Biochemist: What is the target, and where is its site?

Structural biologist: It is a HAD hydrolase-like protein from TACK group archaea. The site spans several helices and neighbouring loops, mixing charged side chains with hydrophobic patches.

Biochemist: The target sequence is: MSKIRAIFFDLDNTLVDFTQMKRESCRAAVQEMISFGLKMNANEAYALLMQTYSKLGLESDIAFTQFLKDNNQFDHKILAAAINKYLETKRNFVKPYPKVKPTLQELKTRRLMMSIVTDAPKTKAYQRLIHMGIDEYFHFVVGFEDTESEKREGLPMKFAIKKLDEEFPNLPNSEVLMVGDSMARDVNPAKQLGLRTALAKYGQQLQEETGTPDYVLNEFSDILKII

The starting 90-residue minibinder is: EDEEEESELEEELRELFENFLKEIIEALSKGNLDEDDIKSFKKEFAYIYKKVKKIKNPDVRYFFSQELQFLYMILKDFGIDLKDVLEKAQ

Modelled complex:
């Protein structure tokens, strides 16, 4: 097998615990809504808010508004308080997984070319990377705006390969590793394009014995064992 | 046909997800989850989990798998341990 010379990383639930960040931020926001007059118990409100996100998408900017309107309790003051608390709490939970920073530094020392391929909006992806202090490790970021399609459809990965080829011509796809927490979004599209694949099992919530990644990571630093 | 059978499974799953979430929210609105609630929710989750695994169309299976992950996280957030359910379902 040829050596890996470039790595594409998924962002959410691969480098940062997005699920925990979302959960904690939404729970804090719900409590703040209640403090400012929302008439609903906290667990019910949280479940309904997360249902709203499931329908709109986890990156939605209108989920709080929609939640409040759907429950006939829209109020500008409640909404403002919720947004403020959400953002305050989010800053405390946008954290990389254990050992991500020293592992990225070691990969850089080994001269690996590293980039991000994410379904997140590009500006939000950069906000997370900058907040975690790891943006400088990545040559480029492919976000939703680049193809206006999702990774499971294939186009974001093709776009990332094209960007890589512009900087490093003649780098075979078999020397590029895709690392992500989803078989459907990350591993399978990468395998179809001839990339090597690593499943970030530590980022999965509902863990599933699945398919055919070339490697399985039980923690982020396991990547150093396969490079 | 296979398309009609998959359409019926899809409609059944939409009803199962909708009804299950409604039951969870109703229990939470009362402020309590007792042991009977927990046993019932574990059983219902396992039932839906097995049905999602039977979906043949990969796009439909992906959609319902995302809904299943949402339900999993909601139940886990409220203290329901699904490890034994998932071990038996595999």
């Amino acid at each position: 097998m040829s050596k890996i010379r470039a790595i594409f990383f998924d962002l959410d639930n691969t480098l940062v615990d997005f699920t925990q960040m979302k959960r904690e931020s939404c729970r804090a926001a719900v409590q703040e809504m209640i403090s400012f007059g929302l008439k609903m118990n906290a667990n019910e409100a949280y479940a309904l808010l997360m249902q709203t996100y499931s329908k709109l998408g986890l990156e939605s900017d209108i989920a709080f508004t929609q939640f409040l309107k759907d429950n006939n309790q829209f109020d500008h003051k409640i909404l403002a308080a919720a947004i403020n608390k959400y953002l305050e709490t989010k800053r405390n939970f946008v954290k990389p997984y254990p050992k991500v920073k020293p592992t990225l530094q070691e990969l850089k020392t080994r001269r690996l070319m590293m980039s991000i391929v994410t379904d997140a909006p590009k500006t939000k992806a950069y906000q997370r990377l900058i907040h975690m202090g790891i943006d400088e490790y990545f040559h480029f970021v492919v976000g939703f705006e680049d193809t206006e399609s999702e990774k499971r459809e294939g186009l974001p990965m093709k776009f990332a390969i094209k960007k890589l080829d512009e900087e490093f011509p003649n780098l075979p796809n078999s020397e590029v590793l895709m690392v992500g927490d989803s078989m459907a979004r990350d591993v399978n599209p990468a395998k179809q394009l001839g990339l090597r694949t690593a499943l970030a099992k530590y980022g999965q919530q509902l863990q599933e014995e699945t398919g055919t990644p070339d490697y399985v990571l039980n923690e982020f630093s396991d990547i150093l064992k396969i490079i | 046909e296979d398309e009609e059978e998959e359409s019926e499974l899809e409609e059944e799953l939409r009803e199962l997800f909708e009804n299950f979430l409604k039951e969870i929210i109703e229990a939470l609105s009362k402020g309590n989850l007792d042991e009977d609630d927990i046993k019932s929710f574990k059983k219902e989750f396992a039932y839906i989990y097995k049905k999602v695994k039977k979906i043949k169309n990969p796009d439909v299976r992906y959609f319902f798998s995302q809904e299943l992950q949402f339900l999993y996280m909601i139940l886990k957030d409220f203290g329901i341990d699904l490890k034994d359910v998932l071990e038996k379902a595999q």

Structural biologist: Every structure and binding outcome here is computed, and none is measured.

Biochemist: If we make P58Q and E67Y in the binder, do we lose affinity?

Structural biologist: No, predicted affinity is kept. Tyr67 gives up the hydrogen bond to target Ser54, and Gln58 loses a marginal contact. Binder Lys76 gains a bond to target Gln205, perhaps compensating. We keep the starting design.

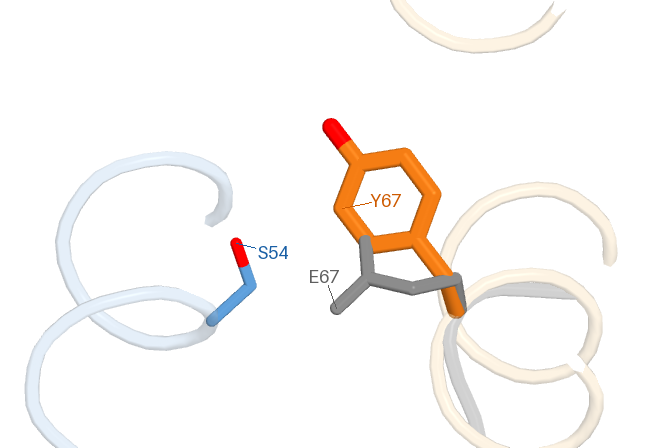
E67Y beside target Ser54, with the old side chain gray, the new orange and the target blue. Here and below, any dashes link polar atoms that lie close in one sampled model; only those that persist from model to model count as bonds in the text.

Biochemist: Do E67S and L68F leave affinity intact?

Structural biologist: No, predicted affinity drops. Ser67 loses the bond to target Ser54, while Phe68 still rests against target Leu206. The previous candidate tolerates losing that bond, so the cause is unclear.

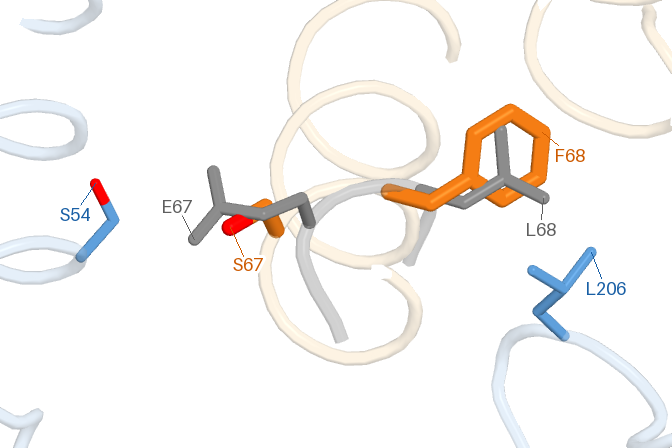
L68F and E67S with target Ser54 and Leu206.

Biochemist: Do D59N and F70P reduce affinity?

Structural biologist: Yes, they are predicted to reduce it. Asn59 turns a salt bridge with target Arg152 into a hydrogen bond. Pro70 loses the ring's packing against target Met50 and Gln51, and proline may also distort the binder's third helix.

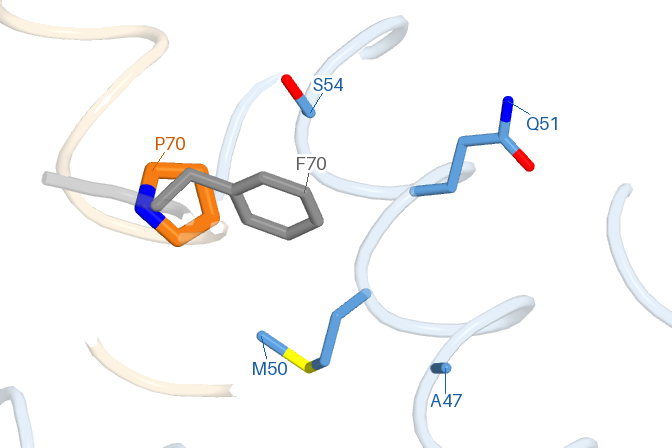
F70P with target Ala47, Met50, Gln51 and Ser54.

Biochemist: Suppose we introduce L21V, I25W, S29D and F78Y. What happens to binding?

Structural biologist: Predicted binding decreases sharply. The original residues meet target Asn41, Asn43, Glu44, Leu48 and Gln51, but this candidate cannot be placed reliably. Crowding by tryptophan or repulsion between aspartate and target Glu44 might contribute.

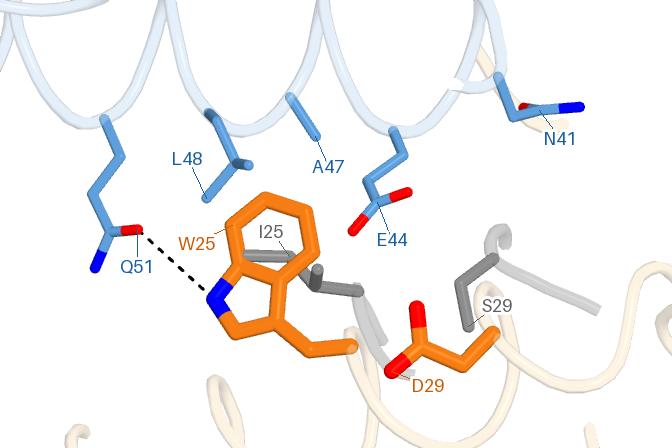
I25W and S29D with target Asn41, Glu44 and Leu48.

Biochemist: With D59M, Q66V, Q69Y and K76V, do we lose affinity?

Structural biologist: Yes, modelled affinity falls steeply. Tyr69 leaves target Leu206 and hydrogen-bonds to target Thr19, while uncharged Met59 cannot keep the salt bridge to target Arg152. Bonds to target Asn41 and Ser54 also disappear, so the losses apparently outweigh the gains.

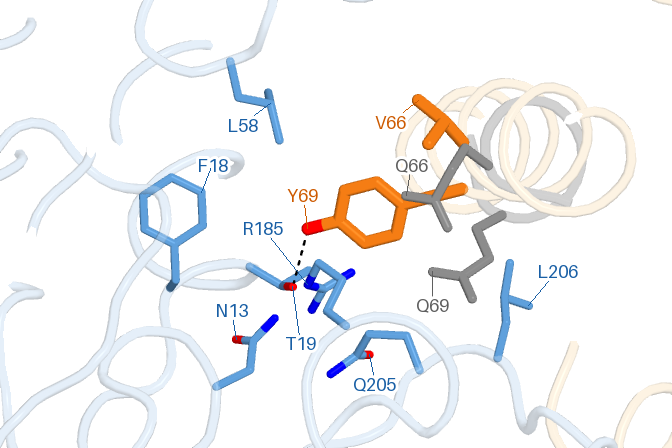
Q69Y and Q66V with target Thr19, Leu58, Arg185, Gln205 and Leu206.

Biochemist: Does affinity survive D59E, Y62H, E67M and F70L?

Structural biologist: No, computed affinity drops a long way. Glu59 keeps its charge but loses the bridge to target Arg152, suggesting that geometry matters. His62 bonds to that arginine but abandons target Ala184 and Arg185. Met67 loses the bond to target Ser54, and Leu70 retains only target Met50.

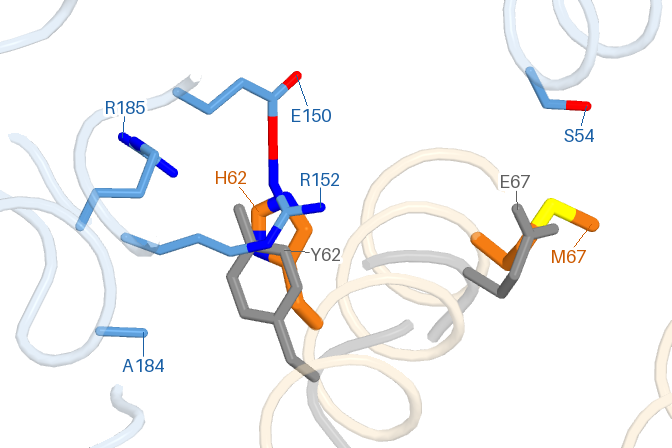
Y62H and E67M with target Ser54, Arg152, Ala184 and Arg185.

Biochemist: Do S29A and K53R reduce affinity?

Structural biologist: No, predicted affinity stays about the same. Ala29 loses a backbone hydrogen bond with target Asn41, while Arg53 trades packing against target Glu208 for a salt bridge with target Glu209. These may cancel out. The starting design remains the best design so far.

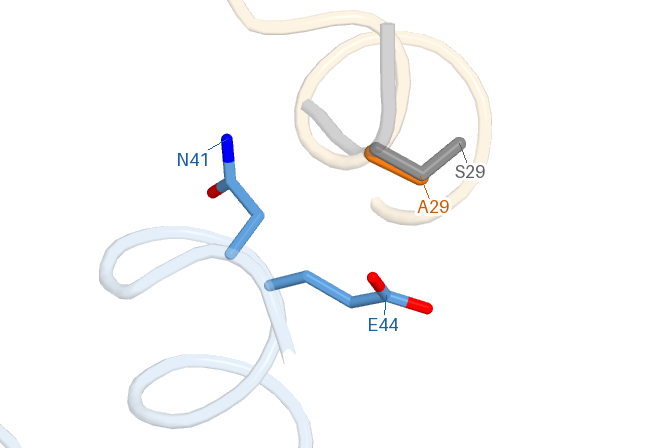
S29A with target Asn41 and Glu44.

Biochemist: What happens to binding with L21E, S29G, F70V and M73I?

Structural biologist: Predicted binding increases, and all four carry forward. Val70 still covers target Met50 and Ser54, Ile73 reaches target Arg23, and binder Ile25 and Ile74 gain contact with target Ala47. Glu21 stays against target Gln51, while Gly29 loses the bond to target Asn41. The helices may fit together better, though no single substitution can take the credit.

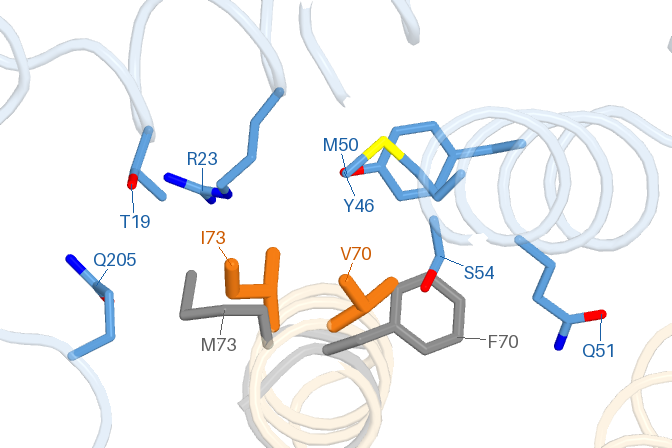
F70V and M73I with target Thr19, Arg23, Met50 and Ser54.

Biochemist: If we add Q66E and L68F, do we lose affinity?

Structural biologist: Yes, expected affinity falls greatly, and no dependable complex emerges. Binder Gln66 grazes target Arg185 and Glu208 beforehand, and binder Leu68 contacts target Leu206. Both candidates containing L68F fare worse, hinting that the ring fits poorly, but neither isolates it.

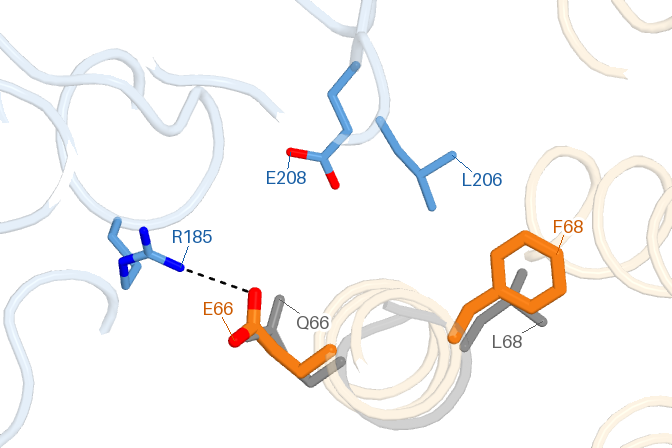
Q66E and L68F with target Arg185, Leu206 and Glu208.

Biochemist: Do L28I and L86M leave affinity intact?

Structural biologist: No, predicted affinity drops. Ile28 keeps target Asn43 but loses target Glu44 and the backbone bond with target Asn41, perhaps because it branches nearer the backbone. Met86 still meets target Leu206, but binder Gln69 loses its bond to that residue's backbone.

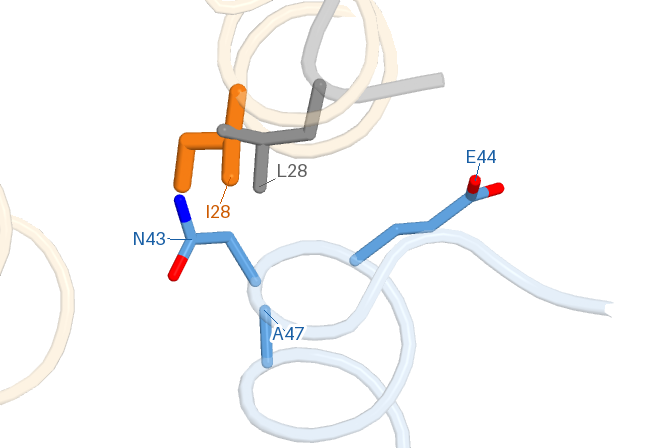
L28I with target Asn43, Glu44 and Ala47.

Biochemist: Do L28F, Y62W, Q69D and I74V reduce affinity?

Structural biologist: Yes, a large reduction is predicted. Trp62 adds contact with target Glu208 but loses tyrosine's hydrogen bond to target Arg185. Phe28 loses target Asn41 and Glu44, while the shorter Asp69 and Val74 give up packing against target Leu206 and Ala47, respectively. A bigger ring apparently cannot offset these losses.

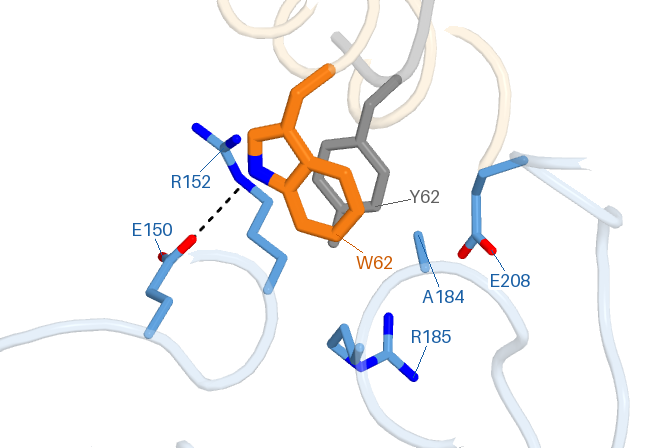
Y62W with target Arg152, Ala184, Arg185 and Glu208.

Biochemist: Suppose we introduce R61E and Q90H. What happens?

Structural biologist: Predicted binding stays put, and neither is retained. The old side chains only skim target Thr210 and Glu209, and the new ones make no lasting contact, so both positions seem peripheral.

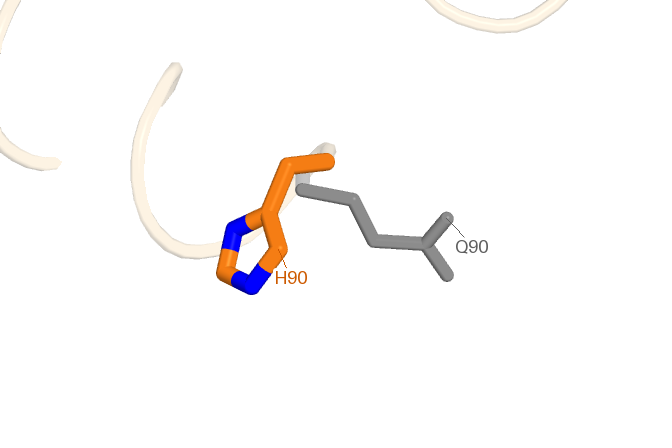
Q90H, with no target residue near enough to draw.

Biochemist: Do we lose affinity with Y49F and Y62E?

Structural biologist: Yes, modelled affinity falls. Phe49 lacks the hydroxyl for bonding to target Glu209. Glu62 forms a salt bridge with target Arg185 but loses the ring's packing against it and target Arg152, suggesting that complementary charge alone is insufficient.

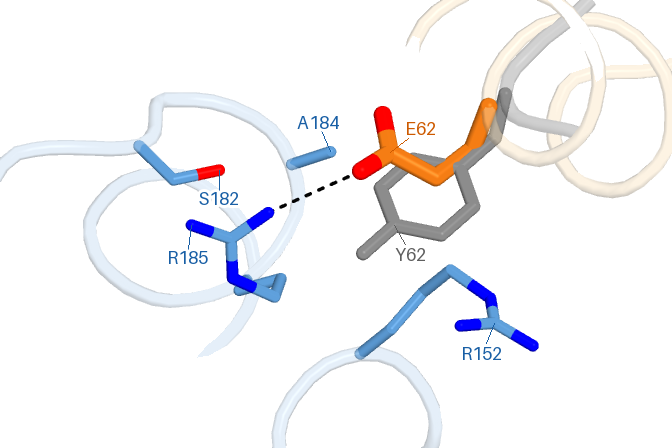
Y62E with target Arg152, Ala184 and Arg185.

Biochemist: Is affinity intact after Y49F, R61I, Q66V and L86V?

Structural biologist: No, it is predicted to drop. Phe49 again loses the bond to target Glu209, Ile61 and Val66 shed faint contacts, and Val86 keeps target Leu206. Indirect effects may matter: binder Tyr62 loses its bond to target Arg185, and binder Leu68 leaves target Leu206.

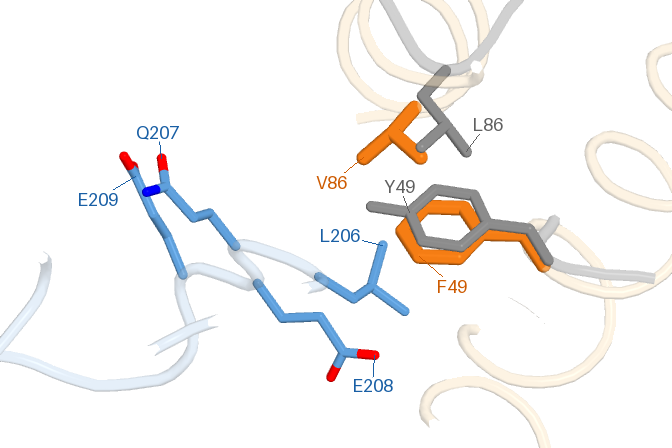
Y49F and L86V with target Leu206 through Glu209.

Biochemist: Do E21Y, Y49N, E67R and Y72L reduce affinity?

Structural biologist: No, computed affinity is about level, and none carries forward. Tyr21 and Arg67 preserve contacts with target Gln51 and Ser54. Asn49 and Leu72 surrender packing against target Leu206, possibly offset by new contacts, including a salt bridge from binder Arg61 to target Glu209.

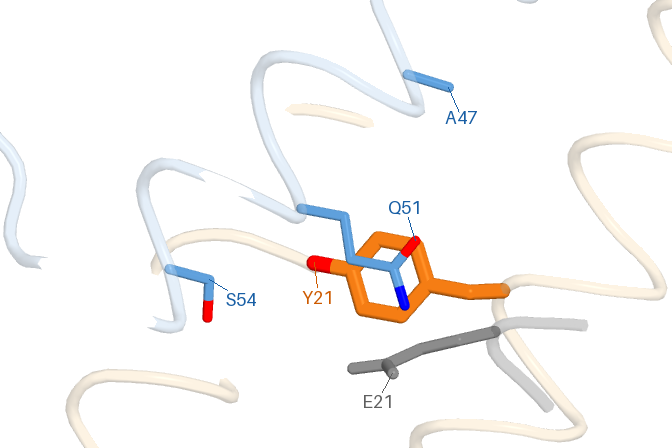
E21Y with target Ala47, Gln51 and Ser54.

Biochemist: How does binding respond to I25V, P58A, V70I and F78R?

Structural biologist: Predicted binding decreases greatly, with no trustworthy arrangement to inspect. In the best design so far, Ile25, Val70 and Phe78 all lie along the target stretch from Asn43 to Ser54. Replacing the ring with a charge might disrupt that packing, but the cause is unresolved.

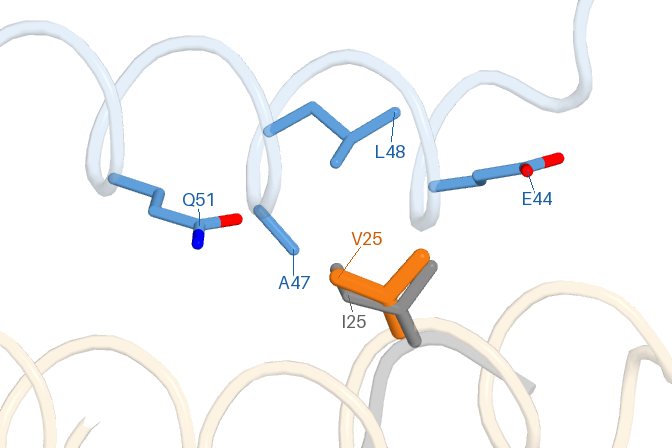
I25V with target Glu44, Ala47, Leu48 and Gln51.

Biochemist: If we make I25A and S65N, do we lose affinity?

Structural biologist: No, we are predicted to gain it, and both are kept. Asn65 hydrogen-bonds to the backbone of target Glu208, where serine makes no stable contact. Ala25 retains only target Leu48, while binder Glu21 gains a salt bridge with target Lys55. The new polar contacts may outweigh the lost packing.

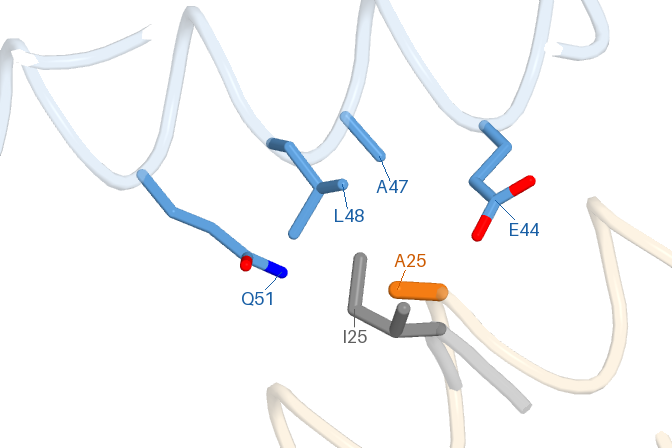
I25A with target Glu44, Ala47, Leu48 and Gln51.

Biochemist: Do E21M, Q69K, V70T and D77S leave affinity intact?

Structural biologist: No, predicted affinity drops sharply. Met21 and Ser77 lose salt bridges to target Lys55 and Arg23, and Lys69 leaves target Leu206, bringing positive charge near target Arg185. New hydrogen bonds from Thr70 to target Ser54 and Ser77 to target Arg27 seem poor compensation.

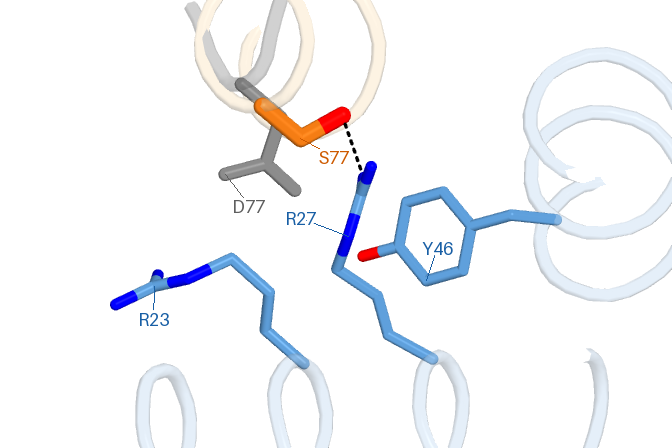
D77S with target Arg23, Arg27 and Tyr46.

Biochemist: Which design is best overall?

Structural biologist: The one carrying L21E, I25A, S29G, S65N, F70V and M73I. It has a confidently modelled interface and is predicted to bind far better than the start.

Its sequence is: EDEEEESELEEELRELFENFEKEIAEALGKGNLDEDDIKSFKKEFAYIYKKVKKIKNPDVRYFFNQELQVLYIILKDFGIDLKDVLEKAQ

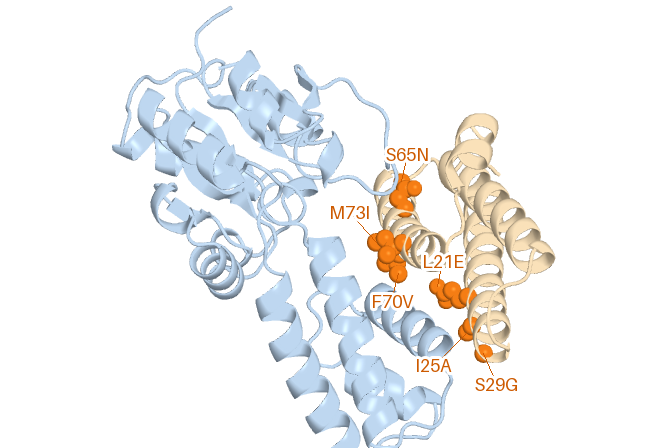
The final complex, with the target pale blue, the binder pale orange and substituted side chains as orange spheres.

Biochemist: What does this target want from a binder?

Structural biologist: The predictions favor an interface centred on the binder's third helix, though substitutions always come in groups, so individual preferences are inferred. Acidic Glu21, Asp59 and Asp77 pair with target Lys55, Arg152 and Arg23. Binder Tyr62 supplies both a ring and a hydrogen bond at target Arg185, while the neutral amides Asn65 and Gln69 bond to the target backbone at Glu208 and Leu206.

Against the target's helices, the predictions favor compact hydrophobic side chains at binder Ala25, Val70, Ile73 and Ile74, flanked by Leu28 and Phe78. Binder Tyr49, Tyr72 and Leu86 surround target Leu206. They disfavor candidates that break those salt bridges, replace binder Tyr62, or put phenylalanine at binder position 68, lysine at 69 or proline at 70.